The target is bacterial endoribonuclease L-PSP: MSRDQERVQRIHSGGPWETEVGYSRAIRVGDRVLVSGTTAARGDDEPIPADAGQQARMAIETIATALEQAGAQLADVVRVRLFVVDLPVNGEAVLAAHGDTLGAVRPVISTLGVAALVDPRLKVEIEVEAIAGSGDVYEG

The starting binder is an antibody Fv: VH: EVQLQESGPSLVKPSQTLSLTCSVTGDSITARKWNWIRKFPGNKLEYMGYILLSEKIYYNPSLKSRISITRDTSKNQYYLQLNSVTTEDTATYYCARQSSRYGLAYWGQGTTLTVSS VL: DVLMTQTPLSLPVSLGDQASISCRSSQSLDNPDGYSDLEWYLQKPGQSPKLLIYKISNRFSGVPDRFSGSGSGTDFTLKISRVEAEDLGVYYCFQYNPNSRTFGAGTKLELK

Backbone model:
């Protein structure tokens, strides 16, 4: 990979749907990093916790790994979209998980109630956009 | 300004556990990679590992059986634990923050730890 | 793991000299799995390492333009066009990718 060229870099993490559906975990073009919608699902036999806040934290951990592989970090996140099943019930726990991990980053955020996700056990899906290096704004 | 400060004992006996603290001011530790590096006598540097989230930790494979990196976000601190030390672990230990573009731009002052009987 | 070999290990100079330090990686840094980078650091006695160069050739903020980095593949070079007293110390190359983070052994830049 040439560091002097703006190329498309595709990140794969072996998630349950990547090969079956045909998508990337993340894509980097120049400094822009797009991370696919991410859930607490980690494999066919892996348990999914019932708590929506814990599901959000697991999704953010997977997002953090994808960002690292793209040469970025959570501090570079500029946009978050939270897709929440049963938003009146689950929204507070999901927003708390976002606050505890990404709150200091202060990205732009959308929080949306959705009817369903691909697995009925899932209560939240998160997608992020990052600009590599944007979190370095406080370099002295 | 971002500042990092290592603290801990200066002397540990062989076979014991080395424990160090990095205290961070001027930045939150919740969303960045926080690193440990050491410098041996003779000026060799060794990258030891980082923590990003409680479940997102990297360890140098050569240390993996002995190293643990943890954090406490309420204190804005992260920690190094190295088990079963020998005199070969005598070094100056640094904590450092990684930037996305610029590498390891912020370092602590370092703390020298001696492993001796 | 990626081994970084620096040469020379000791580089005696006079002030005003041009200095050149070489770093070779055991595998190409061009196309590793995931993102990778090659950086240069200077450590003076009693100080912490300081970042000089990131992404092979970019000077970090505040680094004088007498420092330059170049290279590709497995071969990388740091040059100092006119050595000043404040440049003395130990220089390290450093590479990272998602699976490996390693320093070179260091090059001591010192007065003759």
């Amino acid at each position: 990979m040439s560091r002097d060229q703006e190329r498309v870099q595709r990140i794969h993490s072996g998630g349950p749907w990547e090969t079956e559906v045909g998508y990337s975990r993340a894509i980097r073009v120049g400094d822009r990093v797009l991370v696919s919608g991410t859930t607490a699902a980690r494999g066919d036999d892996e348990p999914i916790p019932a708590d929506a806040g814990q599901q959000a934290r697991m999704a953010i951990e997977t997002i953090a790994t994808a960002l690292e592989q793209a040469g970025a970090q959570l501090a570079d996140v500029v946009r978050v979209r939270l897709f929440v099943v049963d938003l009146p019930v689950n929204g507070e726990a999901v927003l708390a998980a976002h606050g505890d991990t990404l709150g200091a980053v202060r990205p732009v955020i959308s929080t949306l109630g959705v009817a369903a996700l691909v697995d009925p056990r899932l209560k939240v899906e998160i997608e992020v956009e990052a600009i590599a290096g944007s979190g370095d704004v406080y370099e002295g | 300004e971002v500042q990092l400060q290592e603290s801990g004992p200066s002397l540990v006996k062989p076979s014991q556990t080395l424990s160090l603290t990095c205290s961070v001011t001027g930045d939150s530790i919740t969303a960045r990679k926080w690193n440990w590096i050491r410098k041996f006598p003779g000026n060799k540097l060794e990258y030891m590992g980082y923590i990003l989230l409680s479940e997102k930790i990297y360890y140098n494979p050569s240390l993996k059986s002995r190293i643990s990196i943890t954090r406490d976000t309420s204190k804005n601190q992260y920690y190094l634990q190295l088990n079963s030390v020998t005199t070969e672990d005598t070094a100056t230990y640094y904590c450092a923050r990684q930037s996305s573009r610029y590498g390891l731009a912020y370092w602590g002052q370092g703390t020298t730890l001696t492993v001796s009987s | 793991d990626v081994l970084m070999t620096q040469t020379p290990l000791s580089l005696p100079v006079s002030l005003g000299d041009q200095a050149s330090i070489s770093c070779r990686s055991s595998q190409s840094l061009d196309n590793p799995d995931g993102y990778s980078d090659l950086e240069w650091y200077l450590q003076k006695p009693g100080q912490s390492p300081k970042l000089l160069i990131y992404k092979i050739s970019n000077r970090f903020s505040g680094v004088p333009d007498r420092f330059s980095g170049s290279g590709s593949g497995t071969d990388f070079t740091l040059k100092i066009s006119r050595v000043e007293a404040e440049d003395l110390g130990v220089y390290y190359c450093f590479q990272y990718n998602p699976n490996s983070r390693t320093f070179g052994a260091g090059t001591k830049l010192e007065l003759k």

The site includes a helical stretch of the target bearing E61, T65, E68 and Q69, the adjoining Q73 to D76, and a loop near the C terminus carrying D136 and E139. Much of this surface is acidic, with a small nonpolar patch at L74 and A75. Antibody residues are marked heavy or light, and unmarked residues belong to the target. Numbering is sequential along each chain. All structures and effects on binding described here are computed estimates, and none has been tested by experiment.

What does heavy Y102K do? This CDR-H3 tyrosine rests against target D136.

Result: The mutant ranks lower than the starting design, which remains the running best. Its placement on the target is too uncertain to assign new contacts. Although lysine complements aspartate in charge, the broad ring may offer packing that a flexible chain cannot.

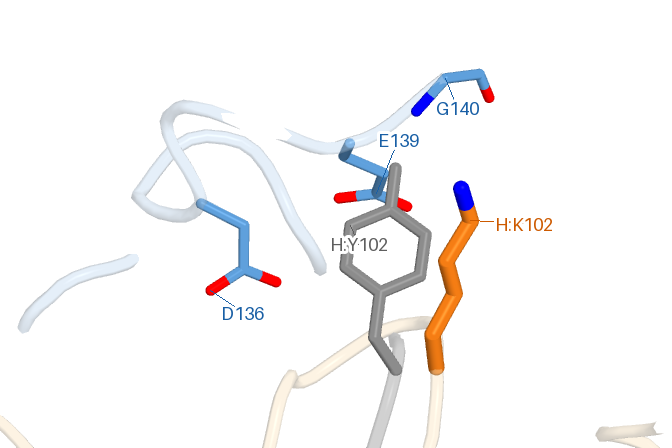
Heavy Y102K, with the old side chain in gray, the new one in orange, and target D136, E139 and G140 in blue. Only one of the repeated predictions is pictured each time, with dashes for its possible hydrogen bonds; the text counts only contacts that most of the models share.

How does heavy L52F fare? The leucine, in CDR-H2, only grazes target A64.

Result: The substitution is predicted to be harmful and is dropped. No reliable bound arrangement emerges, but one possibility is that phenylalanine is the wrong size and shape for the space beside the helix.

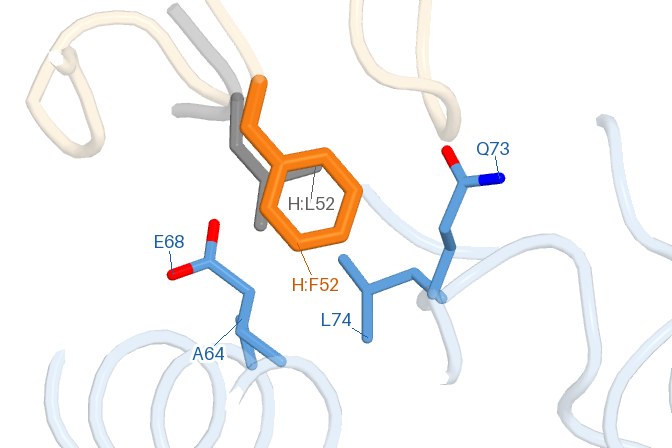
Heavy L52F with target A64, E68, Q73 and L74.

What follows from heavy S54E? This CDR-H2 serine has no consistent contact with the target.

Result: This mutant ranks higher and becomes the running best. The glutamate finds no consistent partner here either, and packing is lost between heavy K56 and T65, light Y35 and A70, and light P98 and Q69. These contacts do not explain the gain.

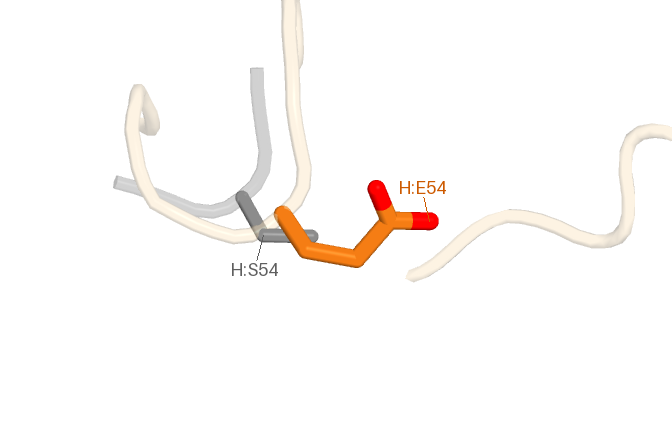
Heavy S54E, with no target residue near enough to be drawn.

What is the effect of heavy E55T, one position along? The glutamate lies against target E61.

Result: The change is predicted to be harmless but brings no gain, so it is not kept. Threonine preserves the packing and hydrogen-bonds to E61. Exchanging a like charge for a hydrogen bond apparently matters little here.

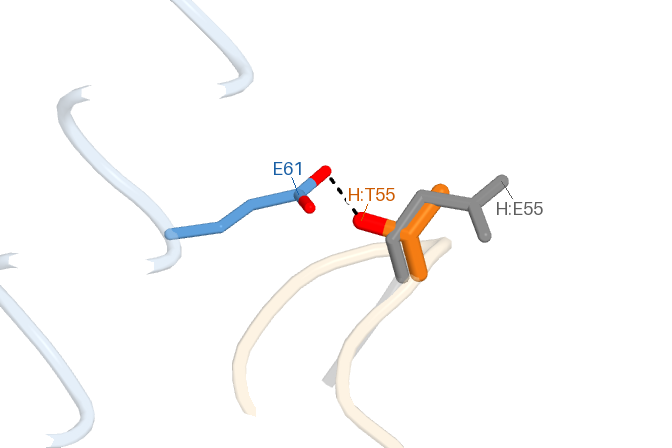
Heavy E55T beside target E61.

What happens with heavy R32G? This CDR-H1 arginine packs against target A75, hydrogen-bonds to the G135 backbone and forms a salt bridge with D136.

Result: The mutant ranks far lower than the running best, and its position on the target is uncertain. Glycine has no side chain, so it presumably gives up a link between two separate segments of the site.

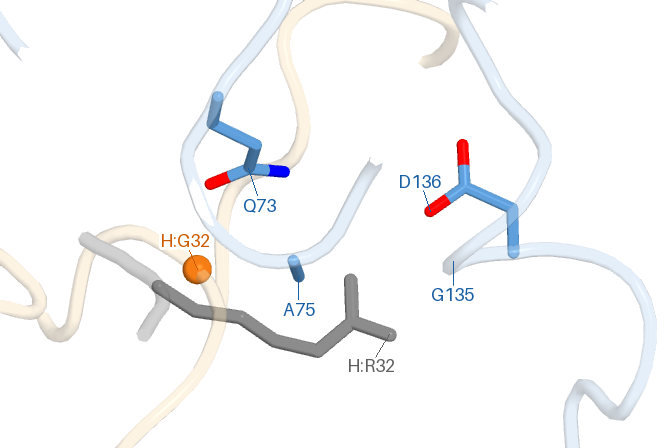
Heavy R32G, laid onto the earlier design's pose, with target Q73, A75, G135 and D136.

How does heavy R32L compare? Leucine replaces the same arginine, which touches A75, G135 and D136.

Result: It too ranks far lower, with no dependable bound arrangement, and the arginine stays. Nonpolar bulk seems insufficient, suggesting that the position needs arginine's reach, charge and hydrogen-bond donors.

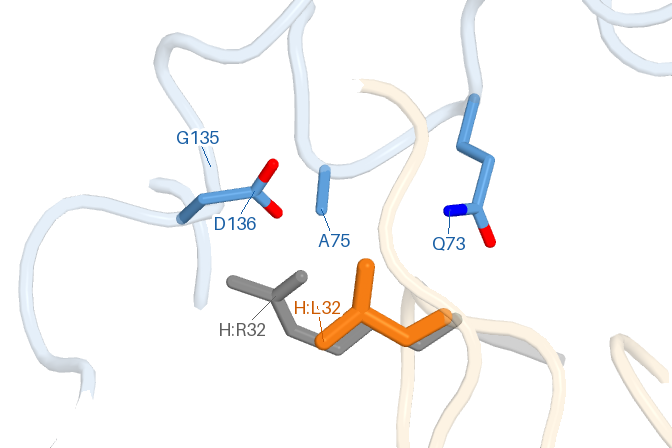
Heavy R32L with target Q73, A75, G135 and D136.

What does heavy Y50M change? The CDR-H2 tyrosine makes only glancing contact with target E68.

Result: The ranking is about level, and tyrosine is retained. Methionine has no consistent target contact, and heavy R32 loses its salt bridge with D136. That bridge alone may therefore not account for the arginine's value.

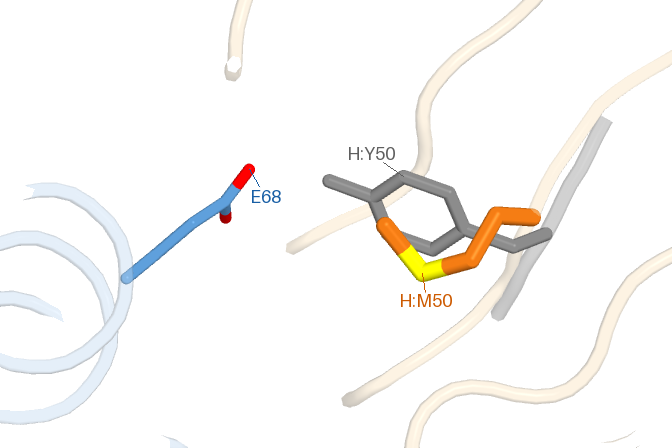
Heavy Y50M near target E68.

What comes of heavy L53N? This CDR-H2 leucine sits against target E61 and L74.

Result: The substitution is predicted to be harmful and is set aside. Asparagine still touches E61 and hydrogen-bonds to its backbone, but leaves L74. Heavy T30 gains contact with T101 and heavy A31 a backbone hydrogen bond with L74, while heavy K56 loses its bond to T65. The new polar contacts probably fail to make up for the nonpolar packing against L74.

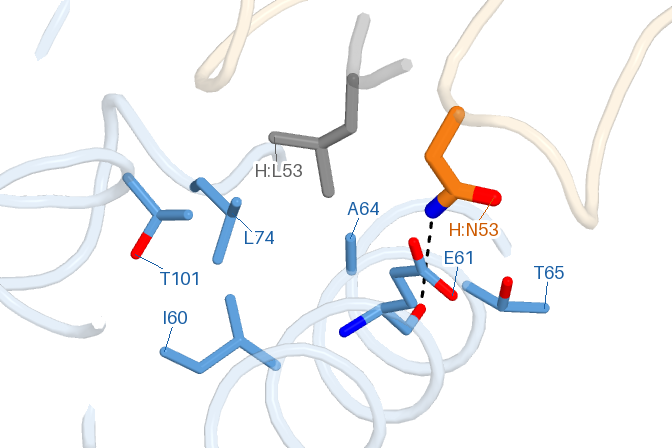
Heavy L53N among target I60, E61, A64, T65, L74 and T101.

Where does heavy K33I rank? The CDR-H1 lysine lies against target E68 and forms a salt bridge with it.

Result: It ranks higher, joining heavy S54E in the running best. Isoleucine packs against Q73 and hydrogen-bonds to it through its own backbone. Heavy S99 gains a hydrogen bond to D136, and light Y35 and light P98 recover their packing on A70 and Q69. A compact, branched side chain may be worth more here than a salt bridge, whose charges must shed water to pair.

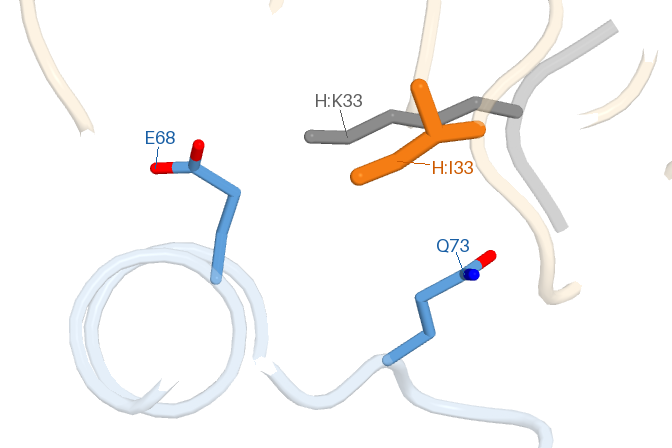
Heavy K33I with target E68 and Q73.

What does heavy L52G do? The leucine's contact with the target is still just a brush with A64.

Result: This is predicted to be very harmful, so leucine remains. Glycine makes no consistent contact. Heavy L53 now reaches T101 and heavy S100 reaches A132, but heavy E54 comes near the like-charged E61. Since phenylalanine also ranks lower, leucine may be the size that holds CDR-H2 in shape.

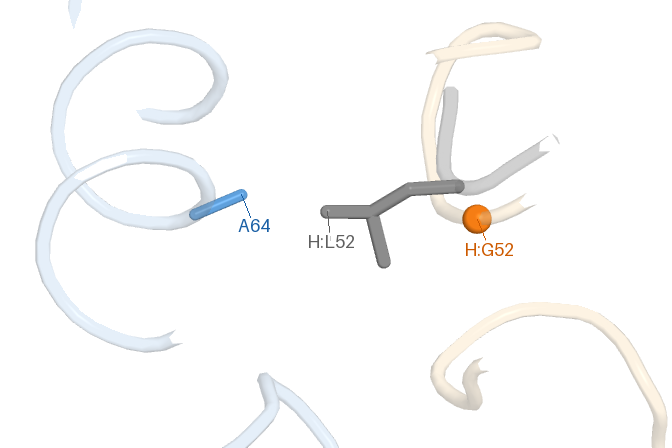
Heavy L52G near target A64.

How does heavy R101S fare? In the running best, this CDR-H3 arginine hydrogen-bonds to target D136 through its own backbone.

Result: The ranking hardly moves, and the substitution is not carried forward. Serine makes the same bond, and heavy S100 adds packing against Q73. A contact made by the backbone likely explains the tolerance for a different side chain.

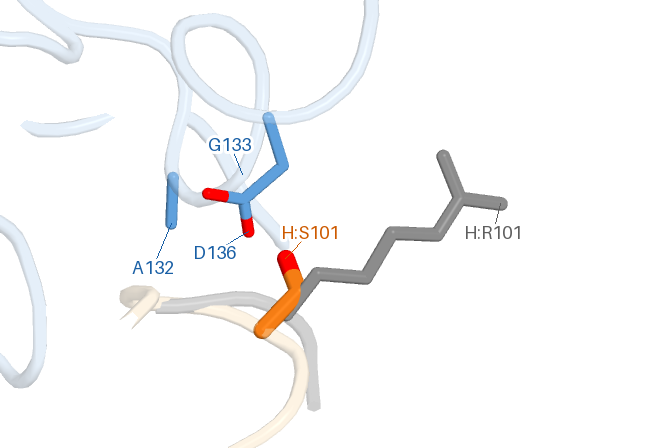
Heavy R101S with target A132, G133 and D136.

What is the effect of heavy K56N? The CDR-H2 lysine lies along target E61 and T65 and hydrogen-bonds to T65.

Result: Predicted to be helpful, the substitution enters the running best. Asparagine keeps the bond to T65 and adds one to the E61 backbone. Its short amide can both donate and accept hydrogen bonds, which may suit this helix better than a long, mobile lysine.

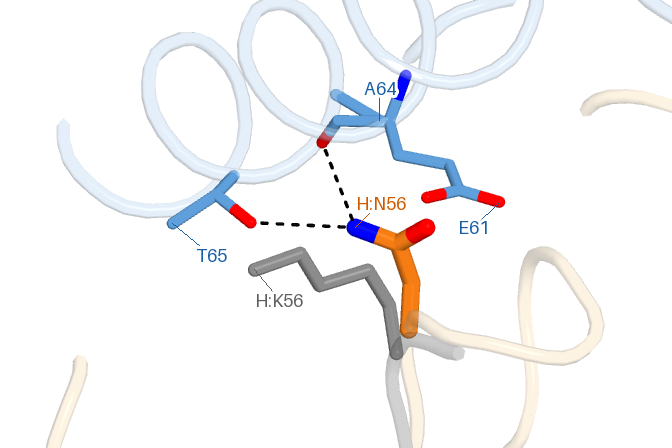
Heavy K56N with target E61, A64 and T65.

What happens when heavy L104F, light G34V and light P98Y are combined? The CDR-H3 leucine has no consistent target contact, the CDR-L1 glycine bonds to target Q9 through its backbone, and the CDR-L3 proline rests on Q69.

Result: The mutant ranks higher, and all three substitutions are kept. Light Y98 spreads across T65, E68 and Q69, light V34 retains the bond to Q9, and heavy F104 still lacks a steady partner. Around E68, heavy Y50 and heavy N56 gain hydrogen bonds and heavy L52 gains packing, while light R101 loses its salt bridge. Backbone bonds from heavy R101 to D136 and from light Y35 to Q69 also disappear. Broader coverage of the helix is a plausible reason, but no single substitution can be credited.

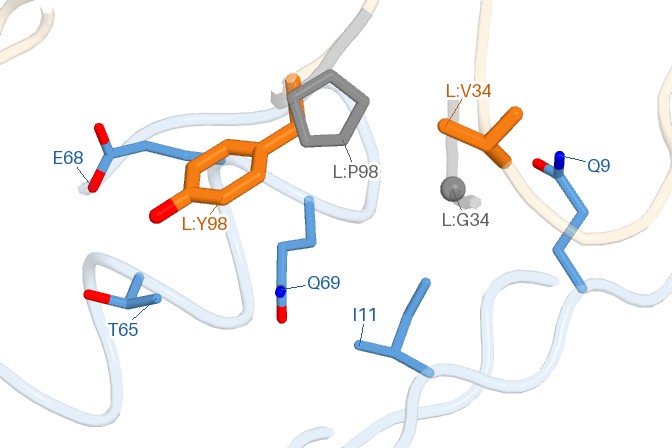
Light P98Y and light G34V with target Q9, I11, T65, E68 and Q69.

What do heavy L52T, heavy L53V and light S61R do together? Heavy L52 now packs against target E68, heavy L53 meets E61, L74 and T101, and light S61 in CDR-L2 skims G140.

Result: The combination ranks lower and is discarded. Heavy T52 scarcely reaches E68, heavy V53 keeps only E61, and light R61 hydrogen-bonds to the E139 backbone. Heavy N56 loses its bond to E68, and heavy E55 nears the like-charged E61. Target R57 loses a salt bridge that heavy E54 makes in the running best, though it also parts from the like-charged heavy R71. Shortening both leucines may loosen the fit, but the three effects cannot be separated.

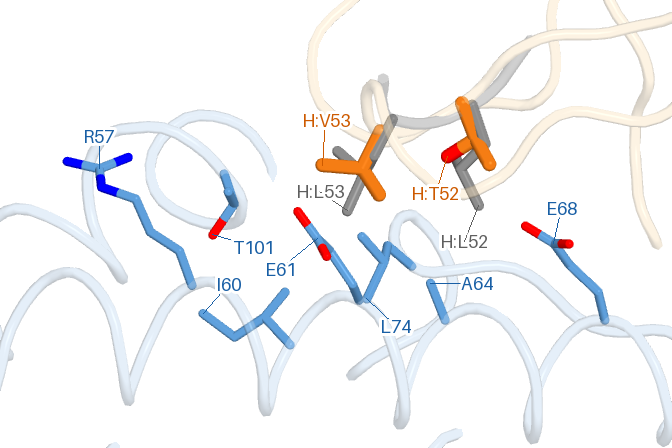
Heavy L53V and heavy L52T with target residues including R57, E61, E68, L74 and T101.

What follows from heavy S100G? This CDR-H3 serine hydrogen-bonds to target Q73 and D76 and packs against A132.

Result: The change is predicted to be harmful, and serine stays. Glycine only brushes these residues and their neighbors, and heavy L53 loses contact with T101. The missing hydroxyl is the likely cause, perhaps along with a more flexible loop.

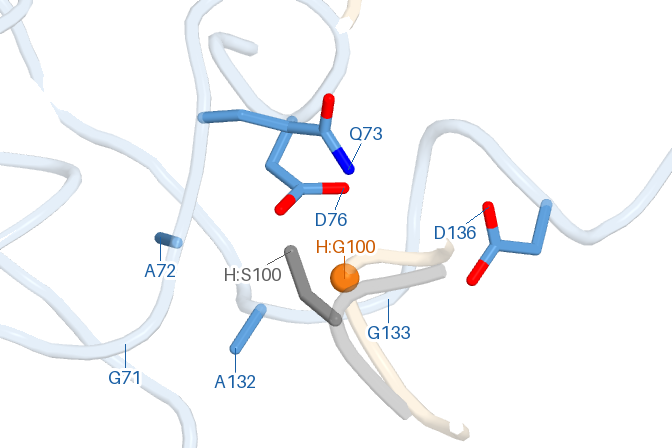
Heavy S100G with target residues including Q73, D76, A132 and D136.

The best design overall carries heavy K33I, heavy S54E, heavy K56N, heavy L104F, light G34V and light P98Y. It ranks far higher than the start, and its interface is predicted with confidence.

Its sequence is: VH: EVQLQESGPSLVKPSQTLSLTCSVTGDSITARIWNWIRKFPGNKLEYMGYILLEENIYYNPSLKSRISITRDTSKNQYYLQLNSVTTEDTATYYCARQSSRYGFAYWGQGTTLTVSS VL: DVLMTQTPLSLPVSLGDQASISCRSSQSLDNPDVYSDLEWYLQKPGQSPKLLIYKISNRFSGVPDRFSGSGSGTDFTLKISRVEAEDLGVYYCFQYNYNSRTFGAGTKLELK

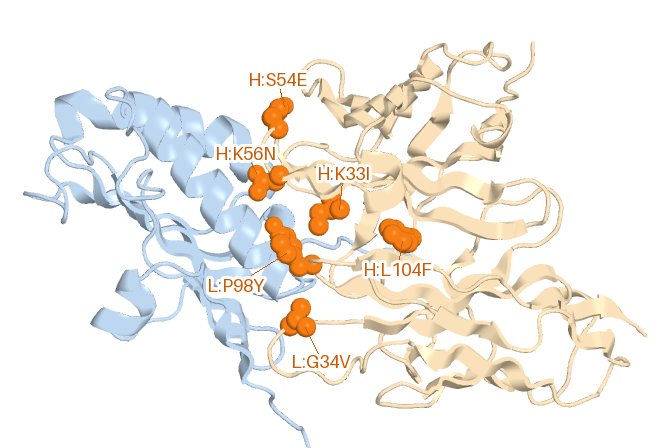
The whole final complex, with the target in pale blue, the binder in pale orange and the side chains that differ from the start as orange spheres.

Against this target, the predictions favor an interface carried mainly by the heavy chain. Arginine at heavy 32 links target A75 to G135 and D136, and serine at heavy 100 supplies a small hydroxyl for Q73 and D76. Tyrosine is preferred to lysine at heavy 102, against D136, and isoleucine to lysine at heavy 33, against Q73. Along the helix, the favored residues are leucines at heavy 52 and 53, the latter reaching L74, and a short amide at heavy 56. Glutamate at heavy 54 is also favored and eventually pairs with R57. Tyrosine at light 98 covers the helix, though its support comes only from a combined mutant.

The predictions argue against glycine at heavy 32, 52 or 100, leucine at heavy 32, phenylalanine at heavy 52, and trading the nonpolar packing of heavy 53 for a polar contact. They also discourage choosing positive charge simply because the site is acidic: at heavy 33, 56 and 102, an uncharged side chain ranks above lysine.